# Side-chain substitutions in a nanobody against a helix-turn-helix protein

The site on this helix-turn-helix domain-containing protein poses a mixed chemical problem. Leucine side chains lie close to lysines, small polar residues and exposed backbone, so a binder must cover nonpolar surface without stranding the polar groups beside it. The binder here is a nanobody, numbered sequentially along its chain, with binding loops CDR1, CDR2 and CDR3. All structures and outcomes reflect a prediction model's view of the interface, and none is a laboratory measurement.

Target sequence: MTTFDLITKDDLEKFKQELFAELRRPSFKLNRKEEQKEWLKSFEVRKMLNIAPGTLAKLRSNGTIPFTKVGGLIFYKHEDILALLGSK

Starting nanobody, the initial running best: QVQLVESGGGLVQAGGSLRLSCAASRSTFIALSMGWYRQAPGKQRELVADINKNGRTNYADSVKGRFTIARDNAKNTAYLQMNSLKPEDTAVYYCNALIPLGGVLDLWGQGTQVTVSS

Predicted starting complex, target first:
């Protein structure tokens, strides 16, 4: 004697939705513009602003550039750097 | 081409006062930061004071309470009021400005001699 579990159309739709959600993860986004980095390291900021390390230190110490320390490392919001250059 | 135009300085007796000024000429951009550094013979150049475009100031410990930095953004000019001068303040004072031009342009003036006699 055998028993069977039936798969409904609703079960398949749920599985489909879970699969498509997985495929929409950022790791599957090919050929689209990469999302703009939200946070930058000091080396990246110096490259953007075309400045020496000492100049970036001046901008930090006088409060011109906001920054965040995490574990001894310094990070900058990309939008804050663009605002210095008068970007929209 | 953006240039820094410095004025002030000279010889003064201890306890006296001087006022330095520095203008970023030919710039349509307001300086992100303006300030003064000084260098005495045989010593490294050190920050004296700076001020950002929003008016936040920063001072070396050796000049706090005696020097005051201010700026006029309409003229793109900074002023350093130096009171209660001491012989230790004798140095060449260099204006520095950070101009947002293509990136950030780090400009230095030619320097102004300040001599404080005892």
């Amino acid at each position: 004697m055998t028993t069977f579990d039936l798969i409904t159309k609703d079960d398949l739709e749920k599985f489909k939705q879970e699969l498509f959600a997985e495929l929409r993860r950022p790791s599957f986004k090919l050929n689209r513009k990469e999302e703009q980095k939200e946070w930058l390291k000091s080396f990246e900021v110096r490259k953007m602003l075309n400045i020496a390390p000492g100049t970036l230190a001046k901008l930090r110490s006088n409060g011109t550039i906001p920054f965040t320390k995490v574990g001894g490392l310094i990070f900058y919001k990309h939008e804050d750097i663009l605002a210095l250059l008068g970007s929209k | 081409q953006v240039q820094l135009v410095e004025s002030g300085g000279g010889l003064v007796q201890a306890g006296g006062s001087l006022r330095l000024s520095c203008a970023a000429s030919r710039s349509t951009f307001i300086a992100l930061s303006m300030g003064w550094y000084r260098q005495a013979p045989g010593k490294q150049r050190e920050l004296v004071a700076d001020i950002n475009k929003n008016g936040r100031t920063n001072y070396a410990d050796s000049v706090k309470g005696r020097f005051t930095i201010a700026r006029d953004n309409a003229k793109n000019t900074a002023y350093l009021q130096m009171n209660s001068l001491k012989p230790e303040d004798t140095a060449v004072y260099y204006c520095n400005a950070l101009i947002p031009l293509g990136g950030v342009l780090d400009l230095w003036g030619q320097g102004t001699q300040v001599t404080v006699s005892s």

## 1. Positions 50, 98 and 103

The mutant with glycine in place of Asp50, lysine in place of Leu98 and serine in place of Gly103 loses much predicted strength against the running best. In the starting design, Leu98 of CDR3 rests against target Thr55 and Leu59, while Asp50 grazes target Asn62 and Gly103 grazes target Leu49 and Leu85. The mutant cannot be placed reliably. A lysine on nonpolar surface near target Lys58 is a plausible liability, but the substitutions are not tested separately.

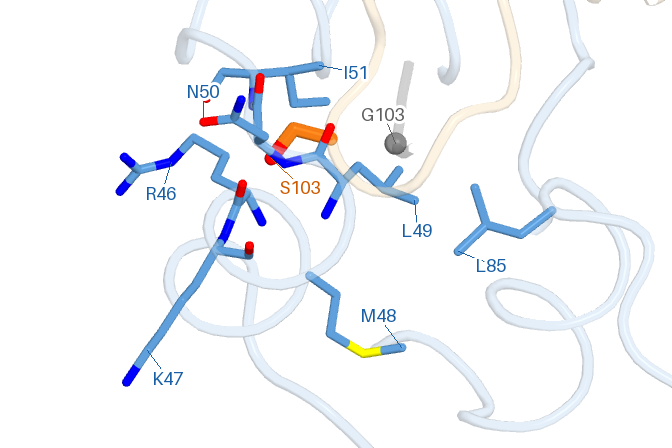
Serine in place of Gly103, laid onto the earlier pose near target Leu49, Asn50 and Leu85, with the old residue gray, the new orange and the target blue. Dashes in these pictures mark polar contacts in a single prediction; the text goes by what most predictions agree on, which may be fewer bonds.

## 2. Position 52

The sequence containing methionine in place of Asn52 is predicted to bind more loosely than the running best. Asn52, in CDR2, hydrogen bonds to the backbone of target Asn62. Methionine has no equivalent polar group, which may explain the loss, although the mutant's pose is uncertain.

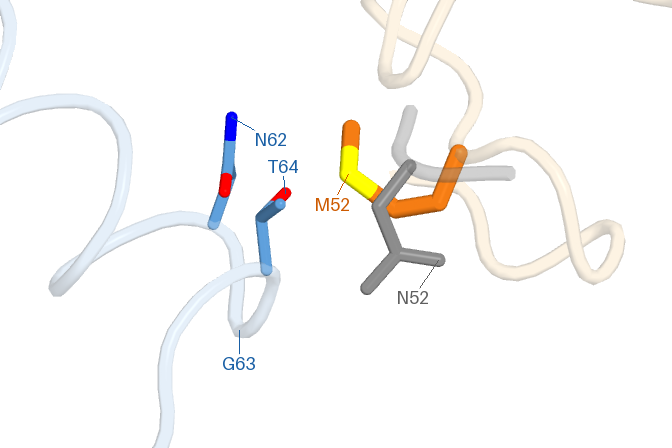
Methionine in place of Asn52, with target Asn62, Gly63 and Thr64.

## 3. Positions 33, 50 and 106

With asparagine in place of Ser33, histidine in place of Asp50 and leucine in place of Asp106, predicted affinity falls sharply. Ser33 of CDR1 originally hydrogen bonds to target Asn62. Asp106 of CDR3 lies against target Thr55, hydrogen bonds to it and forms a salt bridge with target Lys58. Leucine can supply neither polar interaction, but with simultaneous changes and no dependable pose, the cause remains open.

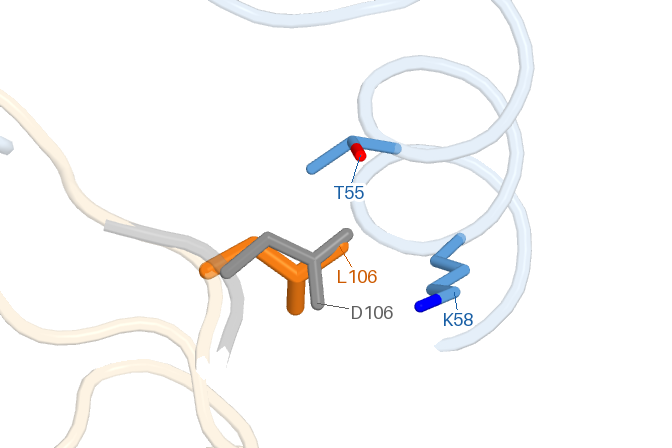
Leucine in place of Asp106, laid onto the earlier pose beside target Thr55 and Lys58.

## 4. Position 52

The interaction with lysine in place of Asn52 is modelled as far weaker than that of the running best, and its geometry is unresolved. Lysine can donate hydrogen bonds, but its long, charged side chain probably cannot reproduce the short amide's fit to the backbone of target Asn62.

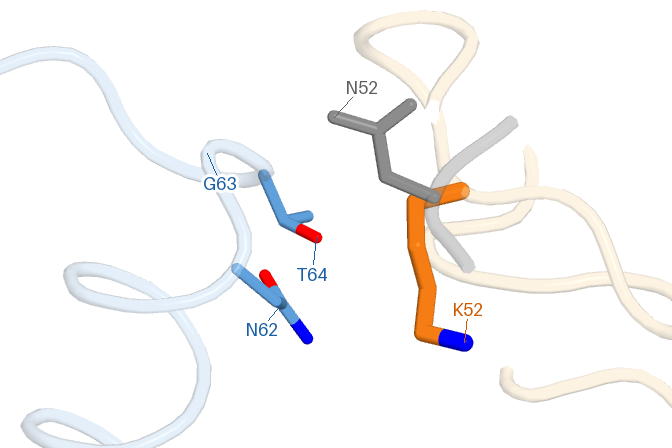
Lysine in place of Asn52, with target Asn62, Gly63 and Thr64.

## 5. Position 32

The sequence containing valine in place of Leu32 is expected to bind more loosely. Leu32, in CDR1, makes a nonpolar contact with target Leu84. Valine is shorter and branches next to the backbone, so it may fit this surface poorly; no trustworthy pose is available to confirm this.

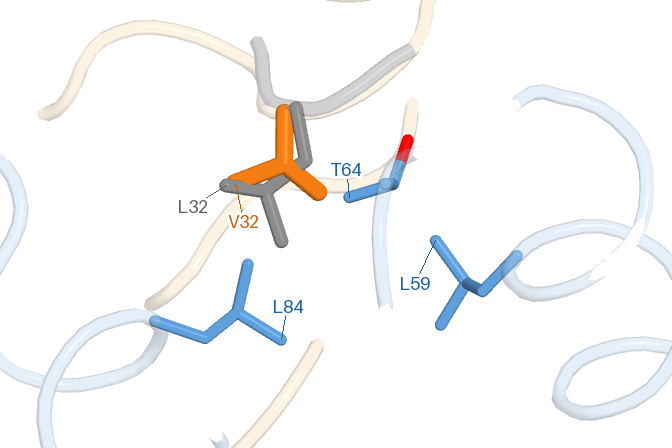
Valine in place of Leu32, with target Leu59, Thr64 and Leu84.

## 6. Positions 33, 50 and 56

With glycine in place of Ser33, asparagine in place of Asp50 and leucine in place of Arg56, computed affinity decreases. These CDR1 and CDR2 positions all originally meet target Asn62, and Arg56 also covers target Gly63. The mutant removes a hydroxyl and both charges together, and its uncertain placement does not show which change matters.

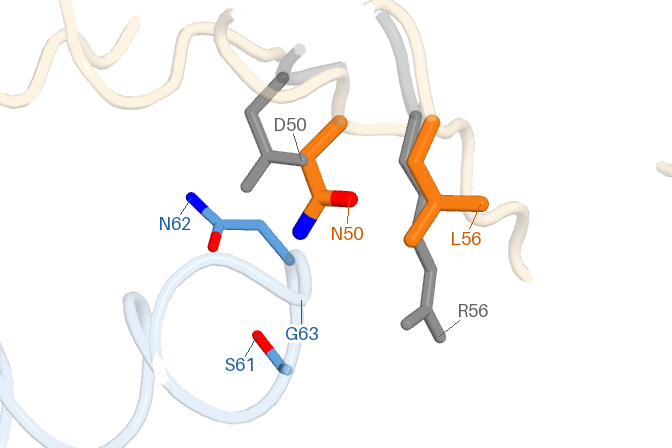
Leucine in place of Arg56 and asparagine in place of Asp50, with target Ser61, Asn62 and Gly63.

## 7. Position 52

The mutant with tyrosine in place of Asn52 loses predicted strength against the running best and has no well-defined pose. Nonpolar, charged and aromatic replacements have now all fallen short. Each is larger than asparagine, suggesting that the backbone of target Asn62 is best met by a compact hydrogen-bonding group.

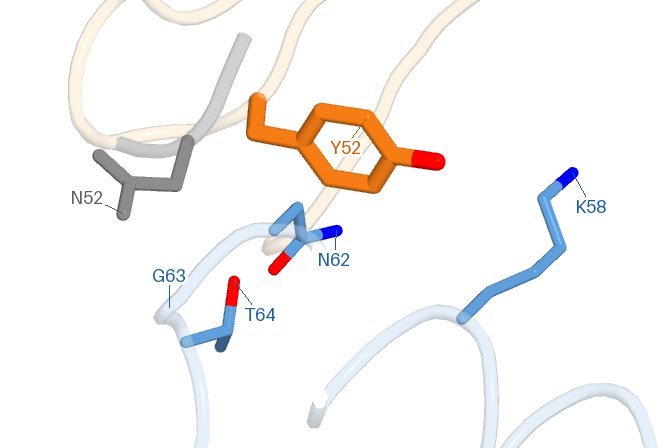
Tyrosine in place of Asn52, with target Lys58, Asn62, Gly63 and Thr64.

## 8. Position 56

The sequence containing only leucine in place of Arg56 is predicted to bind more tightly and becomes the running best. Arginine lies against target Asn62 and Gly63, whereas leucine only brushes them, so added contact does not explain the gain. Removing a flexible cation near a lysine-bearing surface may help. The result also suggests that the loss in mutant 6 involves its other substitutions.

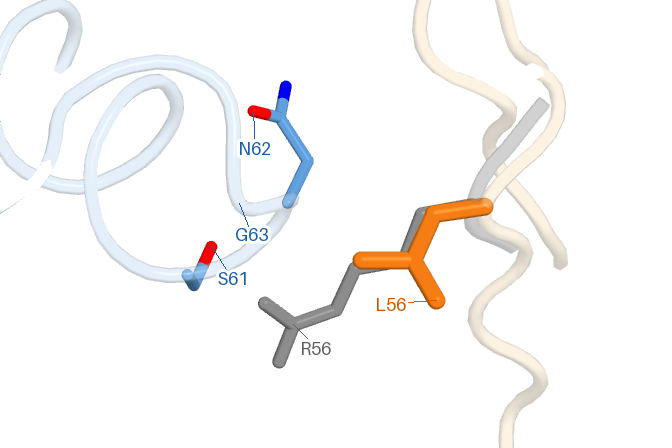
Leucine in place of Arg56, with target Ser61, Asn62 and Gly63.

## 9. Positions 29, 30 and 100

With asparagine in place of Phe29, threonine in place of Ile30 and alanine in place of Pro100, predicted affinity rises greatly, and all three are carried forward alongside Leu56. In CDR1, Asn29 retains phenylalanine's contact with target Lys88, the last residue of the chain. Where Ile30 only skims that lysine, Thr30 hydrogen bonds to its backbone, including through its own main chain.

In CDR3, Ala100 keeps proline's light contact with target Leu84 and Ser87 and also brushes target Leu85, while binder Leu98 loses contact with target Thr55. A more polar CDR1 plausibly suits the target's chain end, but no single substitution can be credited.

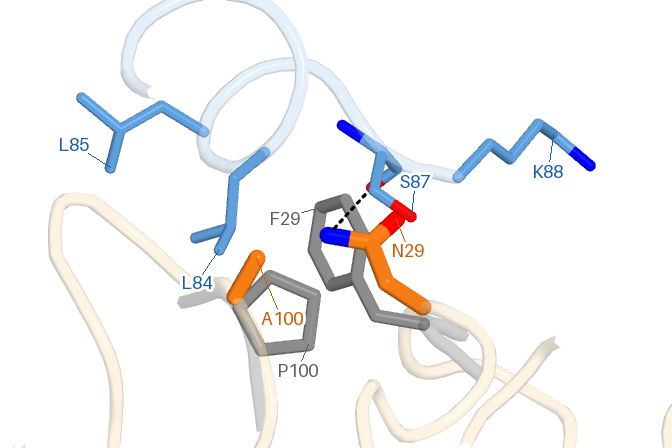
Asparagine in place of Phe29 and alanine in place of Pro100, with target Leu84, Leu85, Ser87 and Lys88.

## 10. Position 32

The mutant with isoleucine in place of Leu32 loses much of the running best's modelled strength. Isoleucine keeps the contact with target Leu84 and adds target Leu59 and Thr64, and binder Leu98 regains target Thr55. However, Asn29 loses its contact with target Lys88, and Thr30 loses its main-chain hydrogen bond there. Isoleucine, like valine, branches at the beta carbon, a shape that may disturb CDR1.

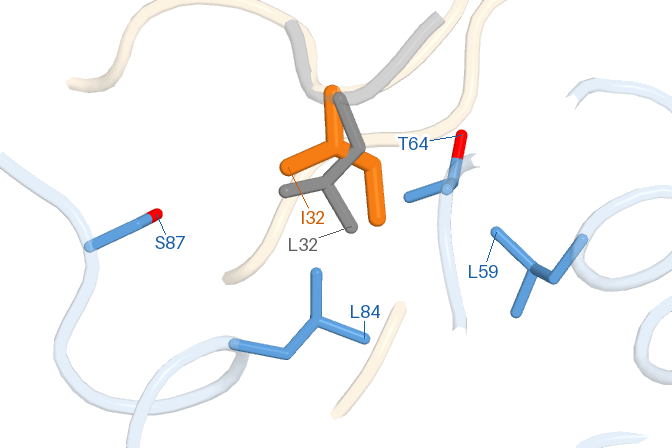
Isoleucine in place of Leu32, with target Leu59, Thr64, Leu84 and Ser87.

## 11. Position 103

The sequence containing valine in place of Gly103 is expected to bind more loosely. Glycine sits lightly by target Leu49 and Leu85, while valine presses against target Leu49 and Asn50. Binder Leu98 recovers target Thr55, but Asn29 again parts from target Lys88. Extra bulk in CDR3 may shift the nanobody at the expense of CDR1.

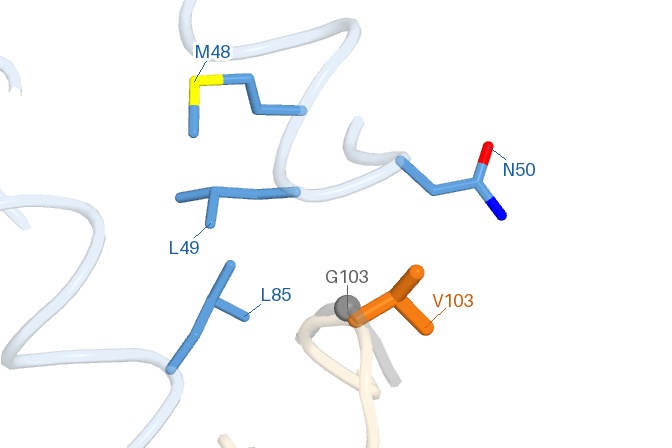
Valine in place of Gly103, with target Met48, Leu49, Asn50 and Leu85.

## 12. Position 53

With serine in place of Lys53, computed affinity decreases. In the running best, this CDR2 lysine hydrogen bonds to target Ser87 and the backbone of target Lys88. Serine, probably too short to reach, makes no lasting contact. Binder Asn29 also loses target Lys88, and the return of binder Leu98 to target Thr55 evidently does not compensate.

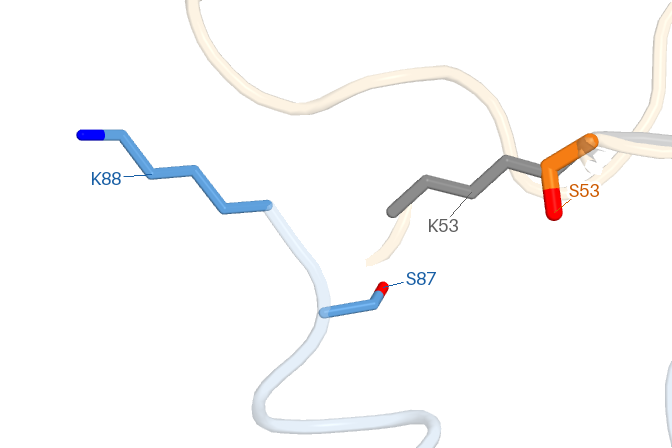
Serine in place of Lys53, with target Ser87 and Lys88.

## 13. Position 29

The interaction with glycine in place of Asn29 is predicted to be far weaker. Asparagine leans on target Lys88, whereas glycine has no persistent contact and may loosen the loop. CDR2 contacts also change: binder Asn52 gains a hydrogen bond to the backbone of target Gly63, and binder Asn58 loses its bond to the backbone of target Ser61.

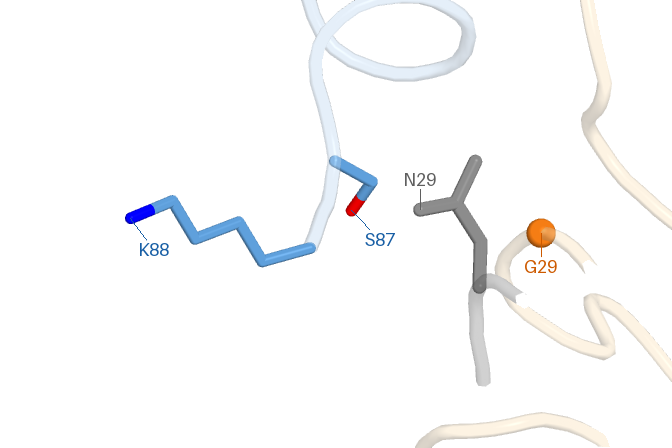
Glycine in place of Asn29, with target Ser87 and Lys88.

## 14. Position 106

The sequence containing tryptophan in place of Asp106 is predicted to bind far more loosely and cannot be positioned with confidence. A bulky, neutral ring replaces the carboxylate that pairs with target Lys58 and hydrogen bonds to target Thr55. Together with mutant 3, this suggests a preference for a small acidic residue.

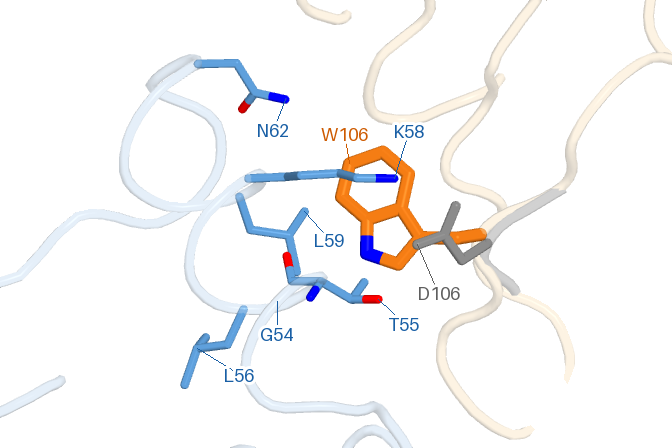
Tryptophan in place of Asp106, laid onto the earlier pose near target Thr55, Lys58 and Leu59.

## 15. Position 33

With alanine in place of Ser33, predicted affinity increases, and this mutant becomes the running best. Serine's hydrogen bond to target Asn62 gives way to a close methyl contact with the same residue. A hydroxyl must shed water to enter an interface, and this one may not repay that cost. The asparagine and glycine tried here earlier came with other substitutions, so neither offers a clean comparison.

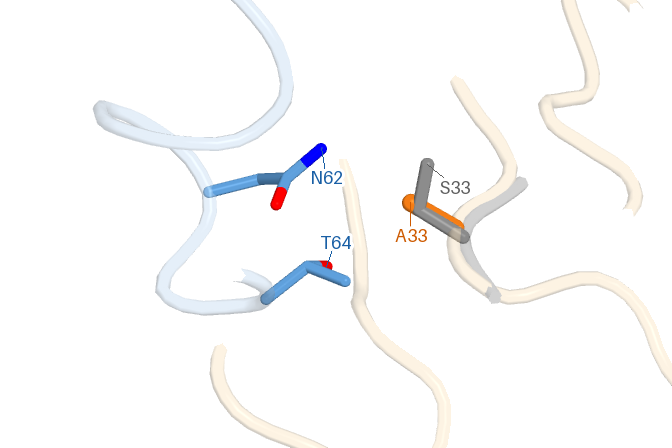
Alanine in place of Ser33, with target Asn62 and Thr64.

## 16. Position 29

The mutant with glycine in place of Asn29, now alongside Ala33, loses modelled strength against the running best. The contact with target Lys88 again disappears. The penalty is smaller than in mutant 13, but its recurrence supports a role for a side chain here.

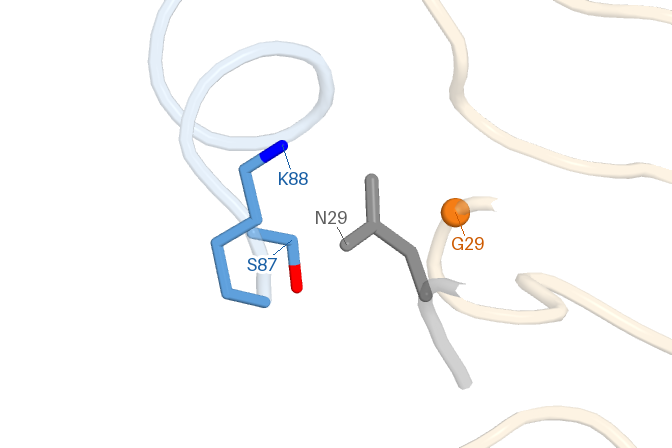
Glycine in place of Asn29, with target Ser87 and Lys88.

## 17. Positions 29, 30 and 102

The sequence containing serine in place of Asn29, isoleucine in place of Thr30 and arginine in place of Gly102 is expected to bind more loosely. Ser29 preserves the contact with target Lys88. Thr30 only grazes that lysine in the current running best, whereas Ile30 lies against it and forms a main-chain hydrogen bond. In CDR3, Arg102 gives up glycine's slight contact with target Leu85 and finds no stable partner. These contacts do not clearly explain the loss.

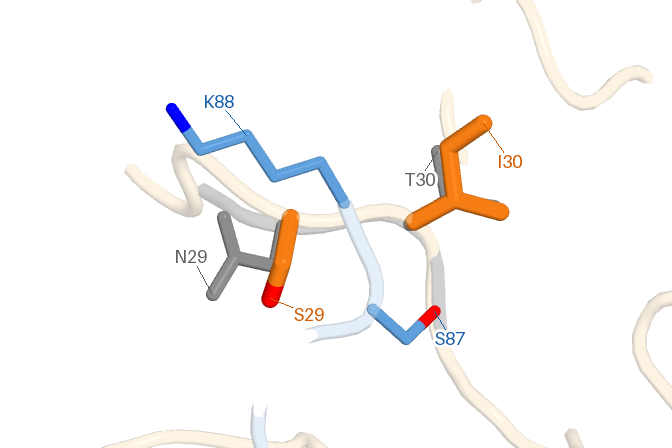
Serine in place of Asn29 and isoleucine in place of Thr30, with target Ser87 and Lys88.

## What the predictions favor at this site

The best design overall is mutant 15, which carries Asn29, Thr30, Ala33, Leu56 and Ala100. Its interface is modelled with confidence, and its predicted binding is far stronger than that of the starting nanobody.

Final sequence: QVQLVESGGGLVQAGGSLRLSCAASRSTNTALAMGWYRQAPGKQRELVADINKNGLTNYADSVKGRFTIARDNAKNTAYLQMNSLKPEDTAVYYCNALIALGGVLDLWGQGTQVTVSS

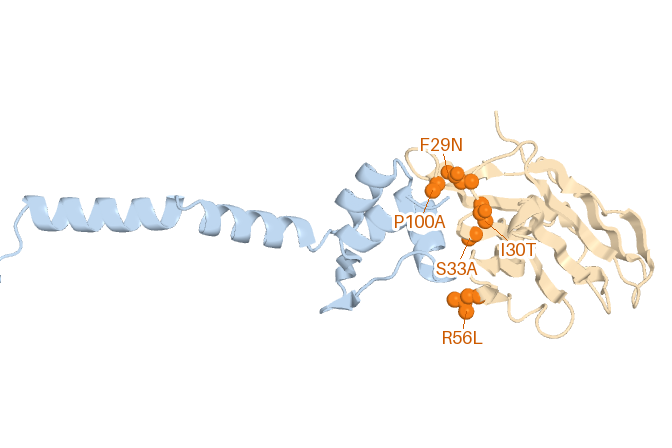
The final complex, with the target pale blue, the binder pale orange and side chains that differ from the start as orange spheres.

Along the target helix, the predictions favor an acidic residue at binder position 106, serving target Thr55 and Lys58. Binder Asn96 also hydrogen bonds to that lysine, and binder Leu98 lies against it and target Leu59. Binder Val104, never varied, covers target Leu49 and Ile51 and pairs its backbone with that of Leu49.

Around target Asn62, they favor alanine at binder position 33, a compact amide at 52 and leucine over arginine at 56, with binder Asn58 bonding to the backbone of target Ser61. Toward the target's chain end, they favor leucine at binder position 32 against target Thr64 and Leu84, a side chain at 29 that meets target Lys88, and a long hydrogen-bond donor at 53 for target Ser87 and Lys88.

The binder changes to avoid, on these predictions, are glycine at 29, beta branching at 32, larger residues at 52, shortening at 53, added bulk at 103 and large neutral residues at 106. Extra local contact is a poor guide on this target, particularly when it comes at the cost of the hold on target Lys88.